Fitting a minibinder to ribosomal protein uL6

How does a small protein hold on to the exposed edge of a beta sheet? The backbone there offers hydrogen bonds, but water already satisfies them, and the surrounding side chains mix greasy rings with charged groups. That is the problem posed by our target, large ribosomal subunit protein uL6 from Chlorobium phaeobacteroides.

The target sequence is: MSRIGKMPIKLAEQAKIEIKDNVISVSGPKGNLEQRLVPEVTVDIADGQVAVTRIDDSKRSRAMHGLYRMLISNMLEGVTSGFSKKLLINGVGFRAEKKAEFLALTLGYSHMIYFKAPEEIAIECPDPTSIVVSGIDKALVGQVAAKIRSFRKPEPYRGKGIRYSDEFVRRKEGKTAGK

Our starting binder, 68 residues long, is: PEKFFRVPIIDANGEELGKVYVYDFDDEGMIEALERMEERLKRRLRRKGKPSNLYYYFVVTPPPKEEE

This is the structural model for those sequences.
């Protein structure tokens, strides 16, 4: 089994990557990201490509190899193209609105929710039932989108709540009969 | 008058960092109070050399509607 990752990561022209003091720094048009290395992996940059190599075939080194290849790939994509998640709101009277720096949510509760994302994350409401979460950090975009969805997850019958735009919402063929 | 909204501030890891008490009953007053608290929190974190990379949310119960 190869100690080098399955494929080198192609380095886009707009992206720069360097390693100093055991820290990977990636920069591009949309910003910069950093990631600390672990001893189990080595990163080599040559010929417009990034290769992630594990030090041995131990279980931990294999896990770290896969993880870091994915992290570096995501960092490079994030600083060049960016990441986004779109959320959709279903429900009568349910809506989202951007108020100053806050996302204001009306989700059928007796209260409203005002959500503030981290500085690296942009929140947009193209219409009252859509929320777009975007940023350079794929994990953070996912965490923020998941948090917003968690305020009211989709209900199985009518689909009331907040869902990802690409989420398949199971349509129930009939209500589960209660006892 | 004791009407105020208690608004917890929770960081990206789910830790409660503090609370805001707001007297204003309209959206602009509420937003301004939240923005001021955010700036104070960010300033505190920067002084401690910590990241100010936070998300947080507030739960606001509107006052009972007045008949008009």

All structures and binding effects here are predicted by computation, and none is measured in an experiment.

The binder pairs its third strand with the backbone of target M112, Y114 and K116, and lays its first helix across target F102. Residues numbered up to 68 below are the binder's, and higher numbers are the target's. Each variant is made from, and compared with, the best design so far, which we call the template.

We begin with L34Y and Y57V together. In the helix, L34 touches target F102, while Y57, on the pairing strand, lies against I113, F115, K147 and F151. Predicted binding is weaker, and the template stays. The variant cannot be placed reliably on the target, so we have no new contacts to inspect and cannot assign the loss to either mutation.

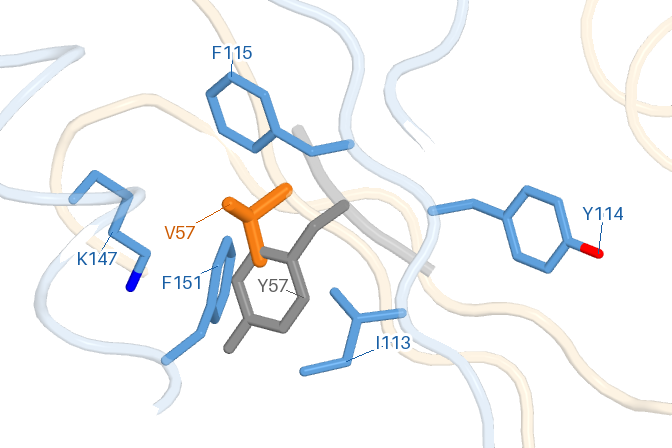
The Y57V site is shown with the old side chain in gray, the new one in orange, and target I113, Y114, F115, K147 and F151 in blue. Only one of the repeated predictions is pictured each time, with dashes for its possible hydrogen bonds; the text follows the consensus of the predictions, so the two can differ.

K42S replaces a helix lysine that sits near the like charge of target K116. Predicted affinity is about the same, so we keep the lysine. Serine makes no lasting contact, and the salt bridge from binder E38 to K116 disappears. Relief from repulsion may be offset by that lost attraction.

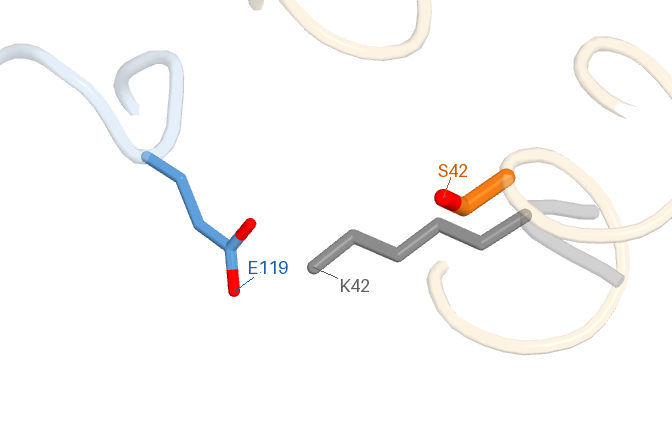
K42S is shown with target E119.

Y57L puts leucine in place of the strand tyrosine that meets target I113, F115, K147 and F151. The predicted effect is neutral, and the template is unchanged. Leucine retains only the contact with F151, which suggests that the tyrosine's wider reach brings little net benefit.

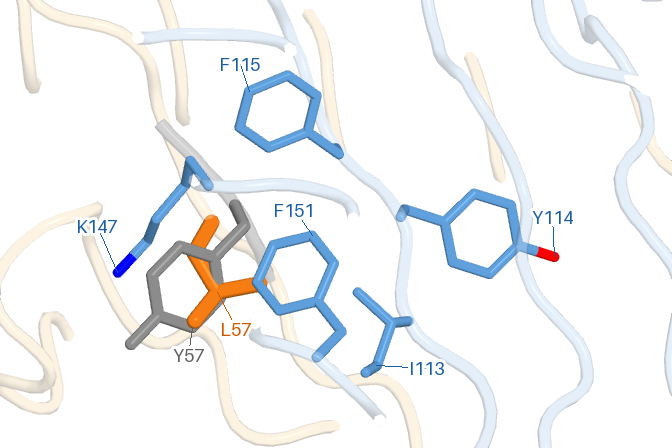
Y57L appears among target I113, Y114, F115, K147 and F151.

In the helix, D27L removes an aspartate that forms a salt bridge with target K99 and a hydrogen bond to Y114. Predicted binding hardly changes, and the aspartate stays. Leucine finds no steady partner, and binder I31 and E38 lose their packing against Y114 and K116, respectively. The aspartate's polar interactions seem dispensable, perhaps because water competes for them.

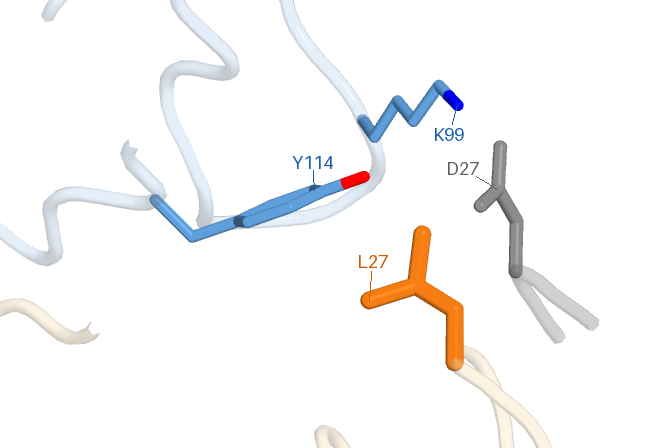
D27L is shown beside target K99 and Y114.

Y55W changes the loop residue just before the pairing strand, where tyrosine rests against target F115, A117, P118 and K147. The mutation is computed to be favorable, and this variant becomes the template. Tryptophan keeps those neighbors and also reaches Q143 and V144 on the target's helix. Its larger ring probably buries more surface, although contacts along the binder's helix shift too.

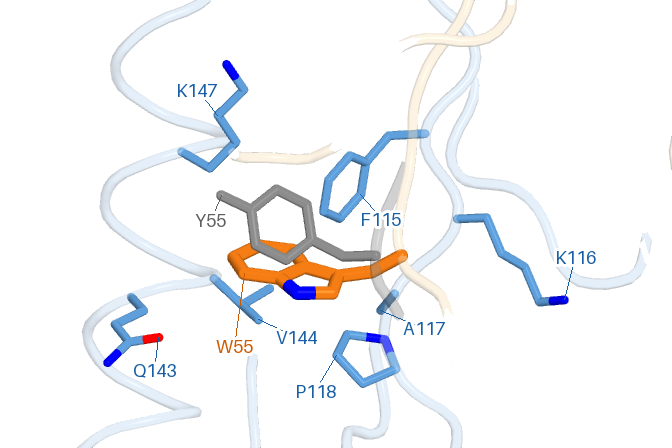
Y55W is drawn with target F115, K116, A117, P118, Q143, V144 and K147.

Along the strand, V59I lengthens a side chain that touches target H111. Predicted affinity stays level, so valine remains. Isoleucine meets the same histidine, while binder D27 loses its hydrogen bond to Y114. The extra carbon apparently finds little more to cover.

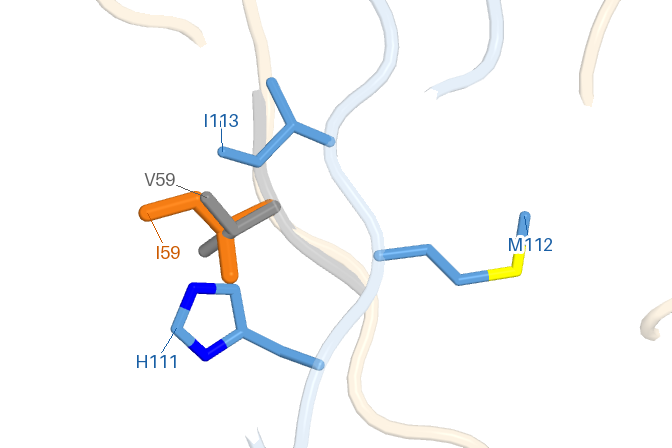
V59I appears with target H111, M112 and I113.

N53F replaces a loop asparagine that lies against target P118 and E119 and hydrogen bonds to E120 and the backbone of E119. There is little change in predicted binding, and the mutation is not kept. Phenylalanine makes no persistent contact, while the binder's helix repacks, bringing I31 and L34 against Y114. That rearrangement may compensate for the lost bonds.

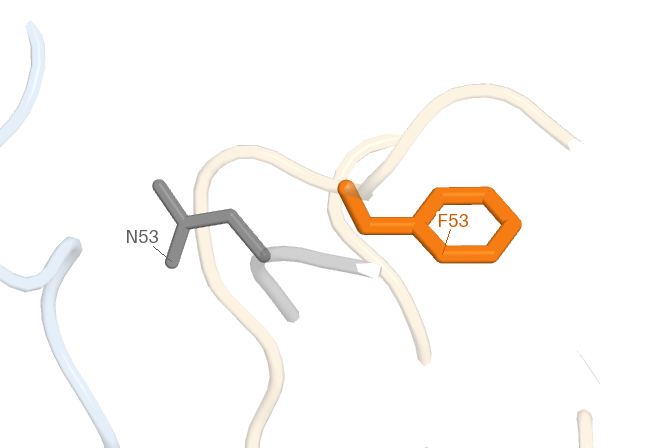
N53F is shown with the old binder laid onto the new pose and no target residue near enough to draw.

Now we combine I10Y and Y57V. I10, in the first strand, has no steady contact with the target, and Y57 touches I113, F115, K147 and F151. The predicted effect is positive, and both mutations join W55 in the template. Y10 still has no regular partner, V57 touches F115 and F151, and the helix gains packing against target Y114 and F102. Valine favors strand geometry and may let the binder settle more comfortably, but this pair cannot tell us which mutation deserves the credit.

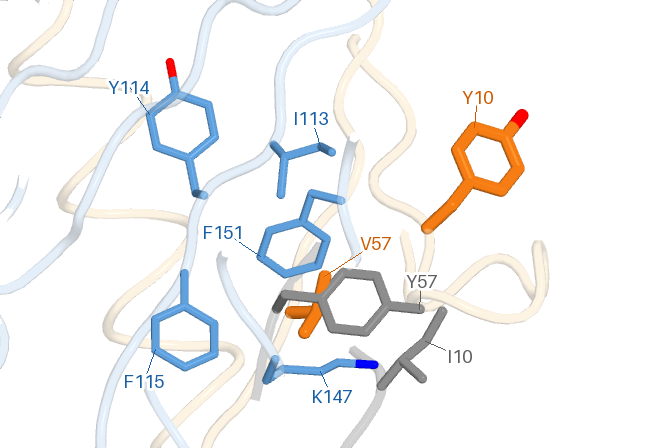
The variant with Y57V and I10Y is shown with target I113, Y114, F115, K147 and F151.

Y56F removes the hydroxyl from a strand residue whose backbone hydrogen bonds with that of target K116. Predicted affinity is essentially unchanged, so tyrosine stays. Phenylalanine preserves the bond and leans against K116, while binder N53 loses packing with P118 and E119. A backbone bond needs no side-chain hydroxyl, which may explain the tolerance.

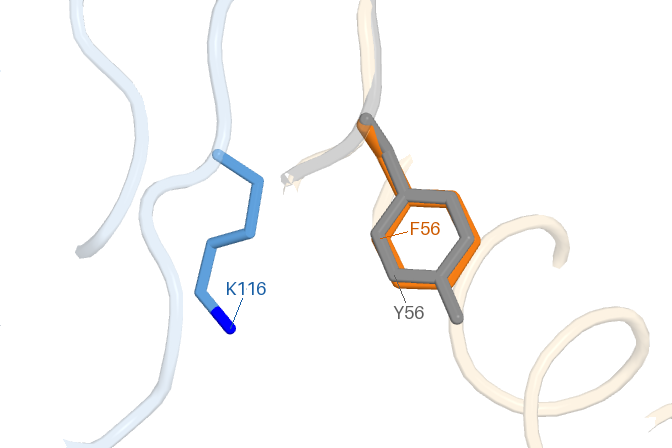
Y56F is drawn next to target K116.

With D27Y we return to the helix aspartate, which in this template packs against target K99 and pairs with its charge. Predicted binding is far weaker, and we discard the variant. Tyrosine lies against Y114 instead, while binder I31, L34 and E35 lose their respective contacts with K99, Y114 and F102. Since leucine gives up the salt bridge harmlessly in the earlier template, the likelier cause is a bulky ring disturbing how the helix sits.

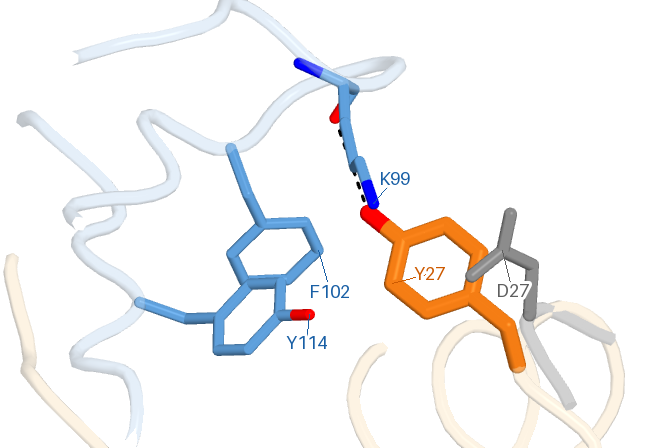
D27Y is shown with target K99, F102 and Y114, with the old binder laid onto the new pose.

The next variant pairs Y56F with V57Y. Y56 bonds to the backbone of target K116, and V57 touches F115 and F151. The combination is computed to be unfavorable, leaving the template as it is. F56 keeps the backbone bond, and Y57 regains I113 and K147. Because Y56F alone is neutral, the restored tyrosine is the probable liability. Touching more of the target need not mean fitting it better.

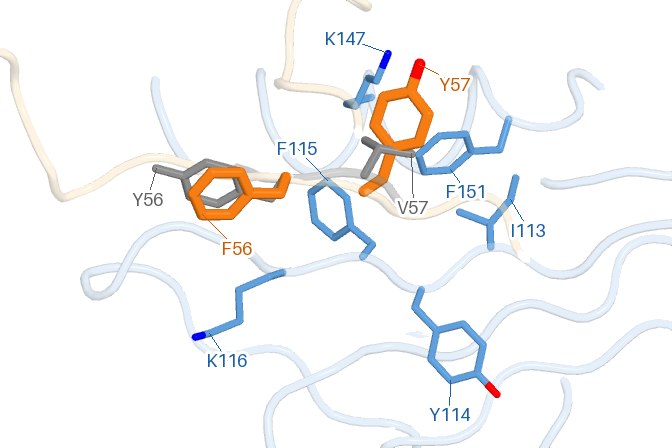
V57Y and Y56F appear with target I113, Y114, F115, K116, K147 and F151.

A12D puts a carboxylate on a loop where alanine makes no steady contact with the target. Predicted affinity is much higher, and we have a new template. D12 forms a salt bridge with target K147, and the other contacts are unchanged. The gain plausibly comes from supplying an opposite charge to a lysine that binder W55 already rests against, without sacrificing anything else.

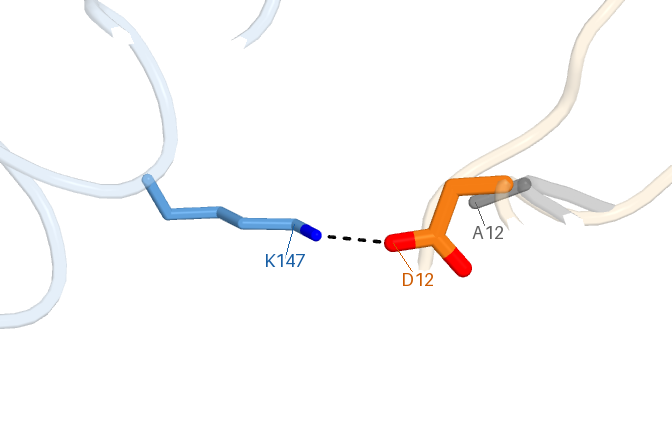
A12D is shown with target K147.

E38I replaces the helix glutamate that lies along target K116 and forms a salt bridge with it. The predicted effect is strongly negative, so glutamate stays. Isoleucine touches F102 and K116, and binder K42 gains a salt bridge to E119. Losing the original bridge may not be the whole explanation, since K42S loses it at no net cost. A branched, greasy side chain may also crowd K116 and shield its charge from water.

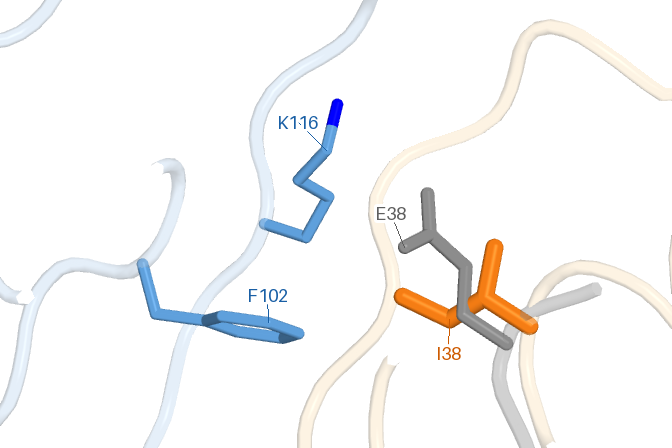
E38I is drawn with target F102 and K116.

G14D adds an aspartate near D12, replacing a loop glycine with no lasting target contact. Predicted affinity is lower, and the template holds. D14 takes over the salt bridge to target K147, D12 loses it, and binder F58 gains packing against Y114. The acids appear to compete for the same lysine, and the loop may also miss glycine's flexibility.

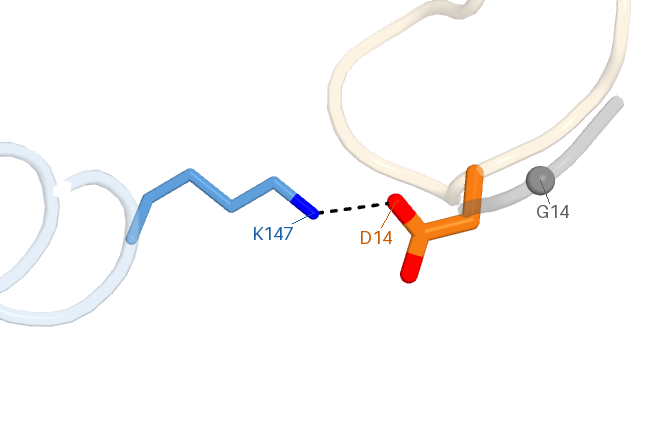
G14D appears with target K147, with the old binder laid onto the new pose.

Another variant combines G14D with E68Q at the binder's C terminus. Neither original residue holds a steady contact with the target. Binding is predicted to be weaker, and neither mutation is kept. D14 again displaces D12 at target K147, and Q68 finds no partner. The resemblance to G14D alone suggests that the tail mutation contributes little.

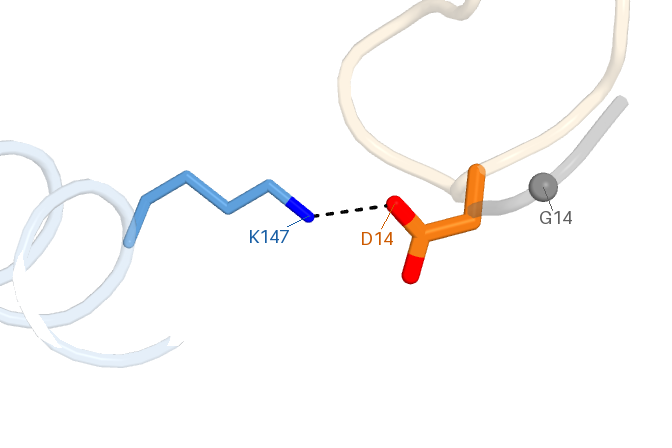
The G14D site of this variant is shown with target K147, with the old binder overlaid on the new pose.

The best design overall carries I10Y, A12D, Y55W and Y57V, and its predicted binding is far stronger than that of the starting design.

Its sequence is: PEKFFRVPIYDDNGEELGKVYVYDFDDEGMIEALERMEERLKRRLRRKGKPSNLWYVFVVTPPPKEEE

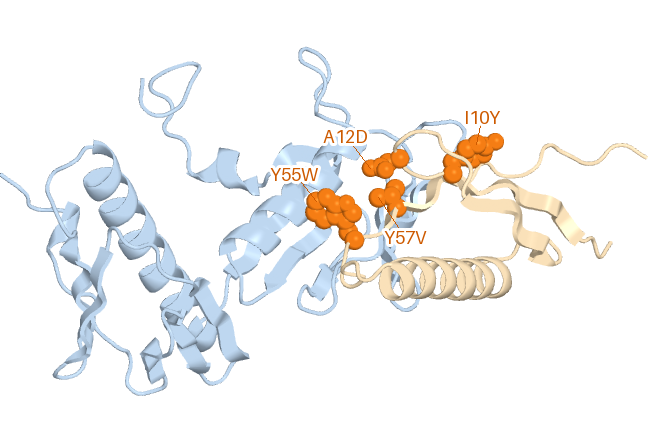
The whole final complex shows the target in pale blue and the binder in pale orange, with side chains that differ from the start as orange spheres.

So what does this target want? The predictions favor a binder whose positions 56, 58 and 60 pair with the target's backbone, while hydrophobic helix residues at 31 and 34 cover target F102 and Y114. On that foundation, they favor tryptophan at 55, reaching from target F115 and P118 to the target's helix, aspartate at 12 for K147, and glutamate at 38 for K116. A compact valine at 57 appears preferable to tyrosine once W55 and Y10 are present, though the contribution of Y10 itself is unresolved.

The predictions tolerate the single substitutions tried at binder positions 42, 53, 56 and 59. They argue against a bulky ring at 27, isoleucine in place of the acid at 38, and a competing acid at 14. Above all, they favor new contacts that leave the useful existing ones in place.